Q: How does a binder grip a surface where arginines, histidines and other polar side chains sit alongside hydrophobic ones? That is the problem posed by this DNA-binding transcriptional regulator from Escherichia coli, possibly one domain of the protein.

Its sequence is: MSRSQNLRHNVINQVIEDMARGNIPSPLPSQSGLAEMYNISRTTVRHILQHLSACGVLTLVGKNYVIARKPEQNDGFDCITAR

The starting minibinder, 94 residues long, is: SKSLADQTLEALDKNAPKYEIAAKFFEAVMDEMEEQGVDVDADYETMNKMIDVAEDVFELSKEEVKKKIDKLLENSDEKEIVAKFKKVVLKRLS

Backbone model:
Amino acid sequence: MSRSQNLRHNVINQVIEDMARGNIPSPLPSQSGLAEMYNISRTTVRHILQHLSACGVLTLVGKNYVIARKPEQNDGFDCITAR
Amino acid sequence: SKSLADQTLEALDKNAPKYEIAAKFFEAVMDEMEEQGVDVDADYETMNKMIDVAEDVFELSKEEVKKKIDKLLENSDEKEIVAKFKKVVLKRLS
Repeated sequence: MSRSQNLRHNVINQVIEDMARGNIPSPLPSQSGLAEMYNISRTTVRHILQHLSACGVLTLVGKNYVIARKPEQNDGFDCITAR
Repeated sequence: SKSLADQTLEALDKNAPKYEIAAKFFEAVMDEMEEQGVDVDADYETMNKMIDVAEDVFELSKEEVKKKIDKLLENSDEKEIVAKFKKVVLKRLS
């Protein structure tokens, strides 16, 4: 895993872990708020959340993402790759 | 049965060149808007649709980009941010 992939992987792990532990509220903070919290671009936030939505962890209710199913870090989800 | 984090990373890496180009473009547009005093913290629906434009901007004609943003402007409560987004995007595509 490249250095860039390790950094992204660490951020993705942290986001998922924070959701699992109840450290991210539902409904979620704004996209800009999450980008700032994790020091990533808004587009990276969008793609993380889009994938988690495709997996059933999140759902977009009106203008807000809500946590529909709390993730567990070792959860063996078979997720549909984001389109 | 990869972990959720591994699956998420793989999904992002699958399209990494497109996402990196779109990210640089979108963040540059957002930075320019912020420099002009616009609050760029829009709702998820509006943000997702603006990012959709950024991901396709180099695959669409300028007219198609304008049409997509005009549709977003009609349907969004975030009129100021979308109007400024339109202006900055079309300027950068000139």

A: It has to fit the shape while compensating polar groups for the water they lose. All structures and binding effects here are computed from modelled interfaces, not measured. Each design mutates the template, meaning the best binder so far.

Q: What does L9S do, in the binder's first helix?

A: Predicted affinity is higher, and this becomes the template. Leucine lies against target H9 and I12, whereas serine keeps only H9. The position may prefer a polar residue, though no new contact explains the gain.

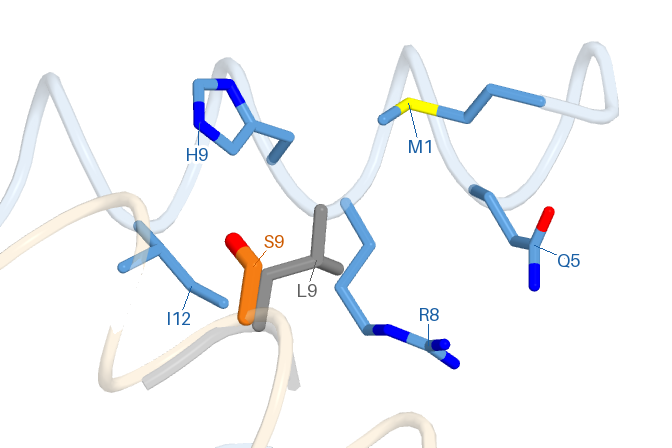
L9S near target H9 and I12, with the old side chain gray, the new one orange and target residues blue. The close-ups each come from a single predicted structure, whose polar contacts are dashed; some don't hold up in repeat predictions, and the text doesn't count them.

Q: And E27K+D52L, spanning the first and second helices?

A: The modelled interaction gets much weaker. The original acids form salt bridges with target R42 and R46, respectively, and the variant cannot be placed reliably. Lost charge pairing is plausible, but neither mutation is isolated.

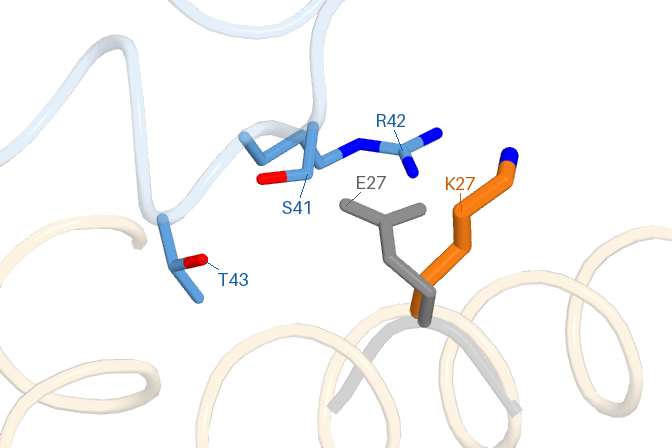
E27K, overlaid on the earlier pose, beside target S41, R42 and T43.

Q: What about K2R+M30Q?

A: Predicted affinity is far lower. Binder position 2, in a loop, goes from no stable contact to grazing target F77. Glutamine retains methionine's contact with target R42 and adds a hydrogen bond, while binder F26 loses its hold on that arginine. Either mutation could be responsible.

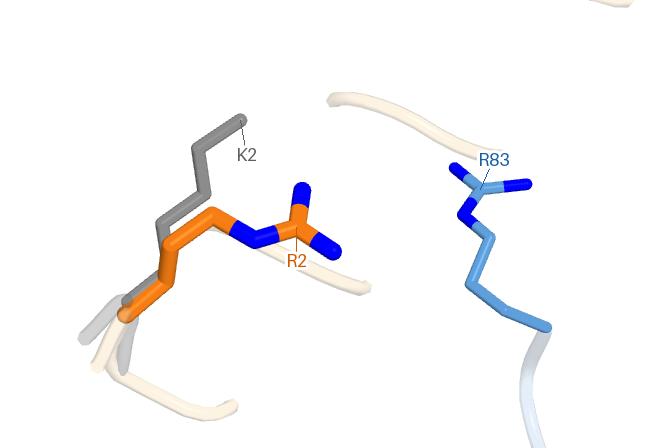
K2R with target R83.

Q: What if position 9 changes again, with S9K?

A: The modelled interaction gets stronger, so lysine enters the template. It keeps target H9, regains I12 and hydrogen-bonds to N13. It probably combines leucine-like packing along its stem with the benefit of a polar tip.

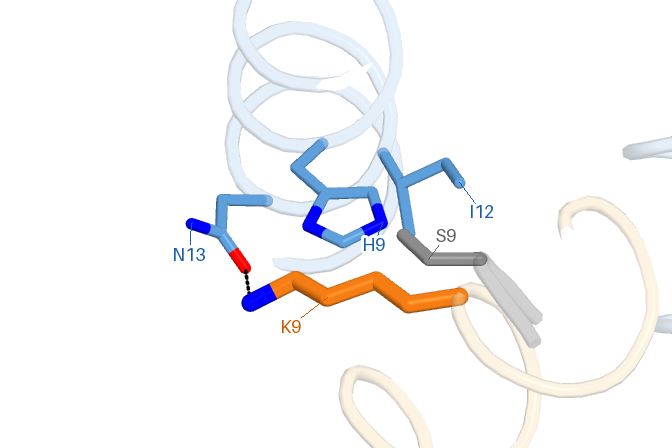
S9K among target H9, I12 and N13.

Q: How does E55Q fare in the second helix?

A: Predicted affinity is lower. The hydrogen bond switches from target H47 to R46. A neutral amide may suit this basic patch less well than an acid.

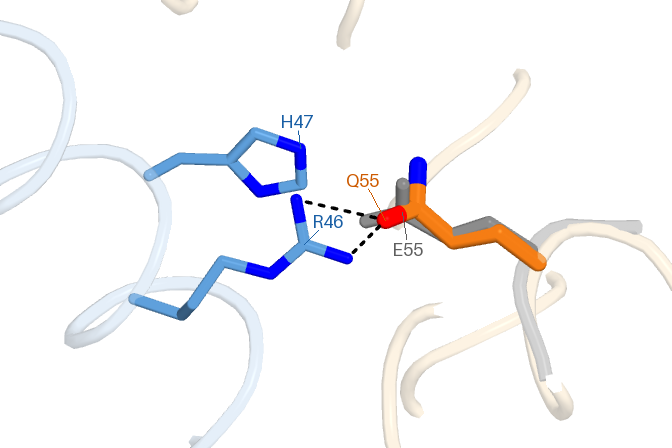
E55Q beside target R46 and H47.

Q: And A23L, in the first helix?

A: That makes the modelled interaction much weaker. Alanine rests against target T43; leucine meets H47 instead, and other contacts rearrange. This suggests there is little room for extra bulk.

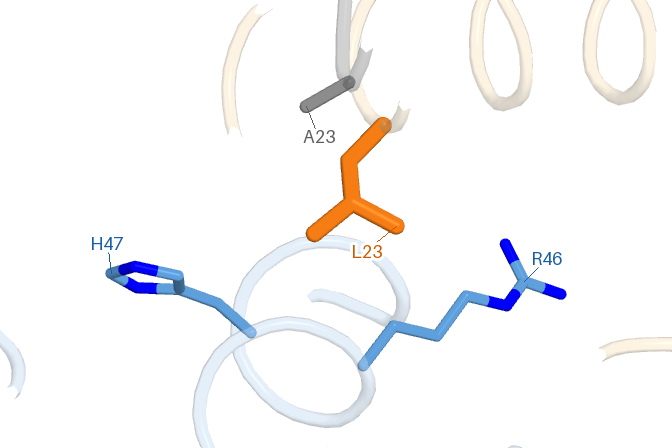
A23L near target R46 and H47, with the old binder overlaid on the new pose.

Q: What comes of E27R+D41I?

A: Predicted affinity is much lower, with no dependable binding arrangement. In the template, glutamate pairs with target R42, and the loop aspartate hydrogen-bonds to target S30. Repulsion between arginines may contribute, though the mutations' effects cannot be separated.

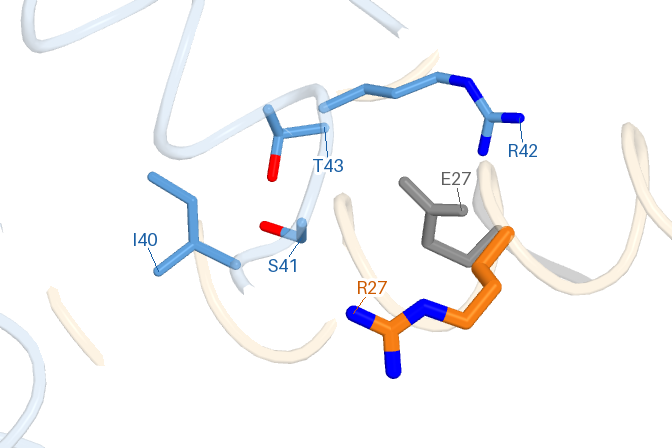
E27R, superimposed on the earlier pose, near target S41, R42 and T43.

Q: What does L4Y do at the start of the first helix?

A: The modelled interaction becomes far weaker. Leucine nestles among target I16, L52, C55, P71 and F77, while tyrosine meets C55, V57 and C79. Its larger ring apparently fits this hydrophobic pocket poorly.

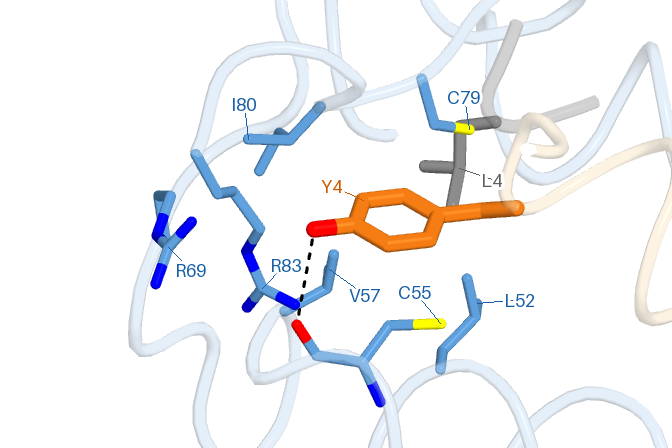
L4Y with target L52, C55, V57 and C79.

Q: And L4K+M47V?

A: Predicted affinity is far lower, and the binder shifts position. Lysine leaves the pocket for target A54, while valine, like methionine, touches target Q31. Burying a charge would probably be costly, but valine may share the blame.

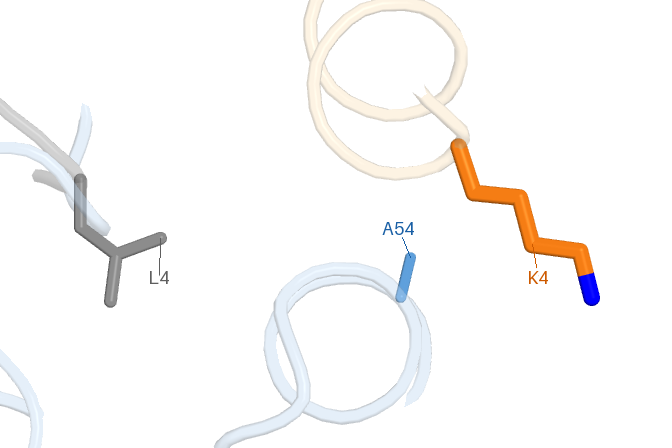
L4K beside target A54, with the old binder overlaid on the new pose.

Q: How about A16E+E27S, both in the first helix?

A: The modelled interaction gets much weaker. Where alanine only brushes target R8, glutamate forms a salt bridge, plus hydrogen bonds to target S2 and Q5. Serine, however, gives up target S41 and R42. The new bonds seem not to compensate.

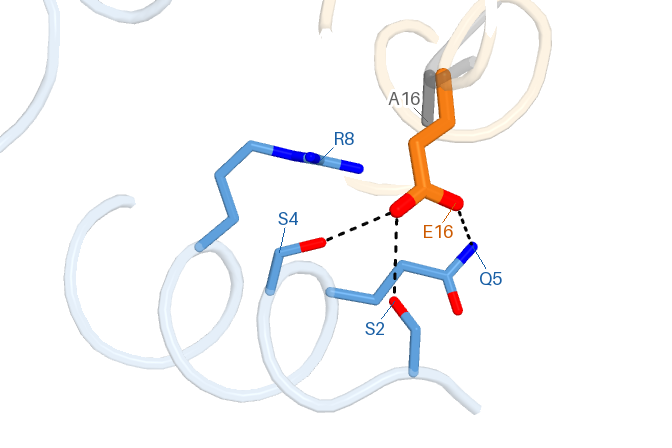
A16E among target S2, S4, Q5 and R8.

Q: What happens with E27Y alone?

A: Predicted affinity is much lower. Tyrosine still touches target S41 but loses both the salt bridge to R42 and the hydrogen bond to its backbone. That points to the carboxylate as the important feature.

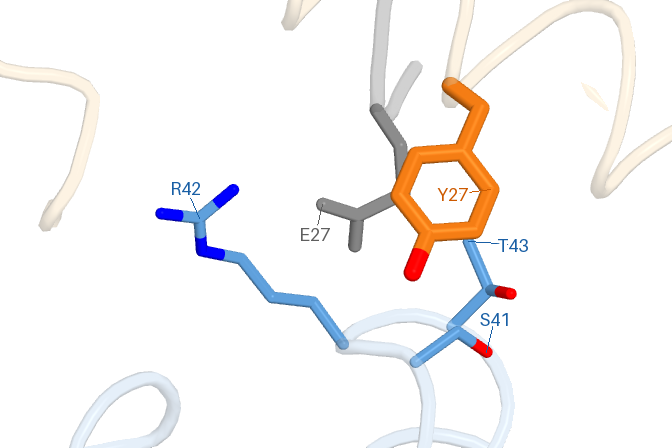
E27Y beside target S41, R42 and T43.

Q: And M47I, in the second helix?

A: The modelled interaction is far weaker. Both side chains touch target Q31, although binder N48 stops packing against target R46. The contacts hardly explain so large an effect; branching near the backbone may fit badly here.

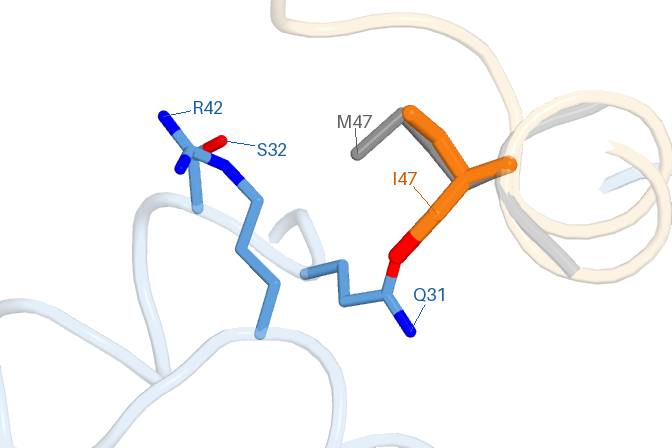
M47I near target Q31, S32 and R42.

Q: What does L12Q do in the first helix?

A: It leaves predicted affinity much lower. Leucine lies against target R8, H47 and I48, but glutamine finds no lasting partner, and binder L4 loses part of its pocket. Hydrophobic packing here probably helps seat the helix.

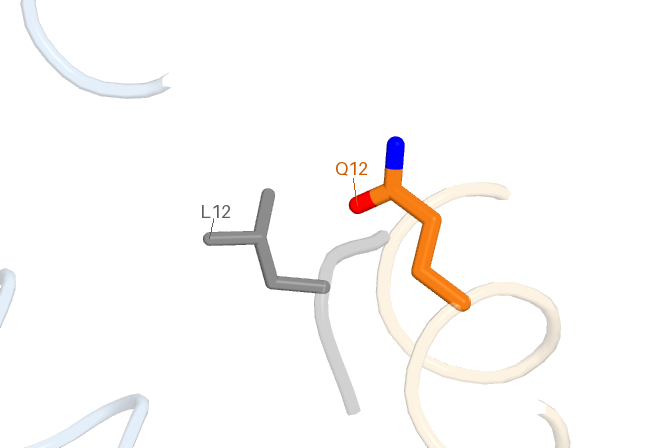
L12Q, with the old binder overlaid on the new pose and no target residue close enough to draw.

Q: What about D13E, one residue along?

A: The modelled interaction gets much weaker. Aspartate hydrogen-bonds to target Q5 and H9 and pairs with R8; glutamate keeps only the H9 bond. Since the charge is unchanged, length is the likely problem.

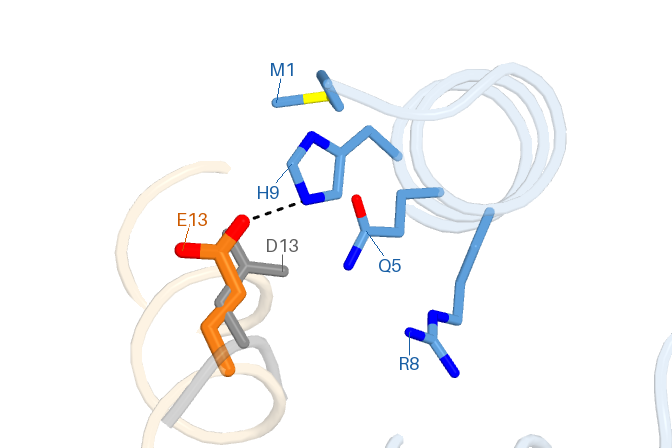
D13E with target Q5, R8 and H9.

Q: And the reverse swap further down that helix, E34D?

A: Predicted affinity is lower. Glutamate just reaches target R42, while aspartate makes no consistent contact. Shortening may pull the charge out of useful range.

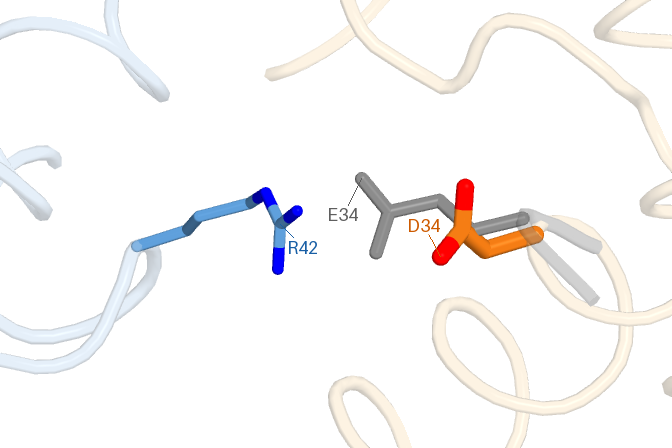
E34D with target R42.

Q: How does E27I compare with the template?

A: Its modelled interaction is far weaker. Isoleucine merely grazes target S41 and cannot reproduce glutamate's bonds to R42, again suggesting a need for the acid.

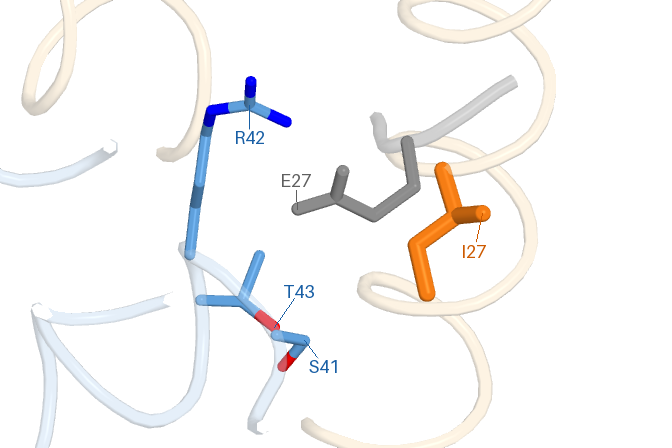
E27I near target S41, R42 and T43.

Q: What of Q7H, early in the first helix?

A: Predicted affinity is lower. Glutamine hydrogen-bonds to the target's loop backbone at F77 and C79, whereas histidine only rests against C79. The rigid ring may not manage the same geometry.

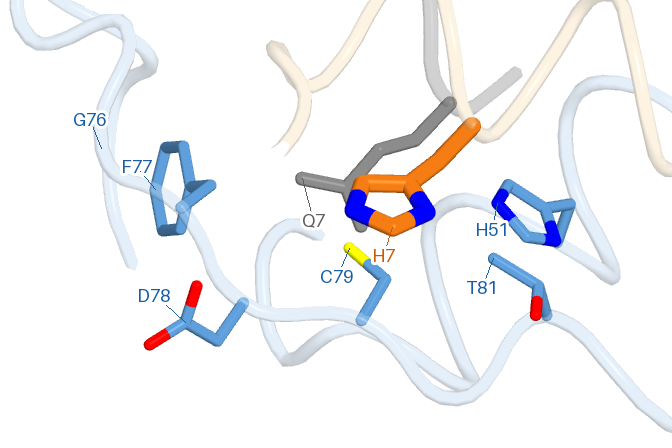
Q7H beside target F77, D78 and C79.

Q: And L12F?

A: The modelled interaction gets weaker. Phenylalanine keeps target R8, H47 and I48 and adds T44, so the contacts alone don't explain the loss. It costs less than glutamine, consistent with a site that prefers a hydrophobic residue of leucine's size.

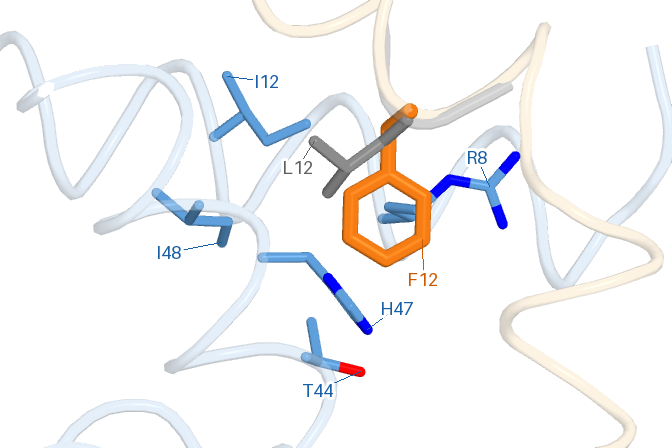
L12F among target R8, T44, H47 and I48.

Q: What does A28P+I51D do?

A: Predicted affinity is higher, and both mutations are kept. In the second helix, isoleucine lies against target R42, T43 and R46; aspartate forms a salt bridge with R46 and a hydrogen bond to Q50. Binder E27 also gains hydrogen bonds to target T43. Position 28 has no stable target contact before or after, but proline could reshape the first helix, so aspartate cannot take sole credit.

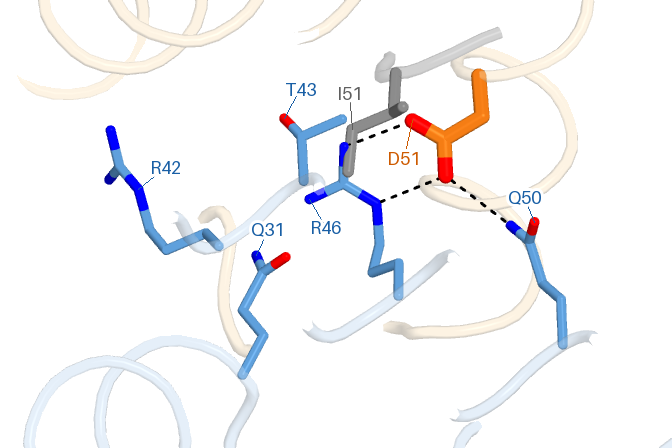
I51D with target R42, T43, R46 and Q50.

Q: Which design is best overall?

A: The one carrying L9K+A28P+I51D. Its predicted affinity is far higher than the starting binder's, and its interface is modelled with confidence.

Its sequence is: SKSLADQTKEALDKNAPKYEIAAKFFEPVMDEMEEQGVDVDADYETMNKMDDVAEDVFELSKEEVKKKIDKLLENSDEKEIVAKFKKVVLKRLS

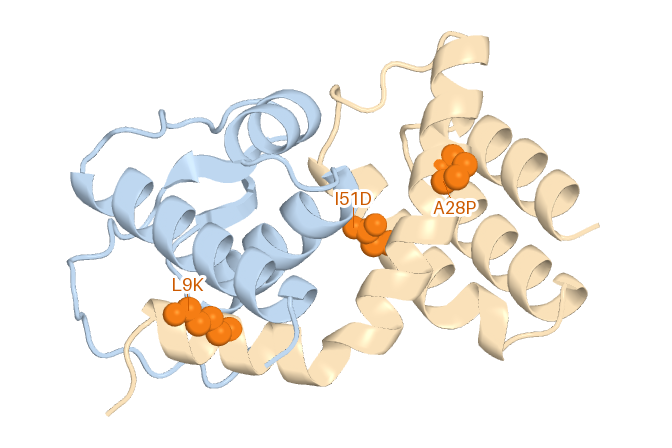
The final complex, with the target pale blue, the binder pale orange and side chains that differ from the start as orange spheres.

Q: So what does this target want from a binder?

A: The predictions favor acids placed precisely against its arginines: binder E27 and E34 at target R42, binder D13 at target R8, and possibly binder D51 at target R46, seen only alongside P28. They also favor binder E55 facing target H47, and binder Q7 bonding to the target's loop backbone.

For packing, they prefer leucine at binder positions 4 and 12, a small alanine at 23 and a flexible methionine at 47. At 9, lysine offers both packing and a hydrogen bond.

They argue against removing the acid at binder position 27, changing its length at 13 or 34, adding bulk at 4, 12 or 23, or making positions 4 and 12 polar. Even conservative swaps such as D13E and M47I can sharply lower predicted affinity.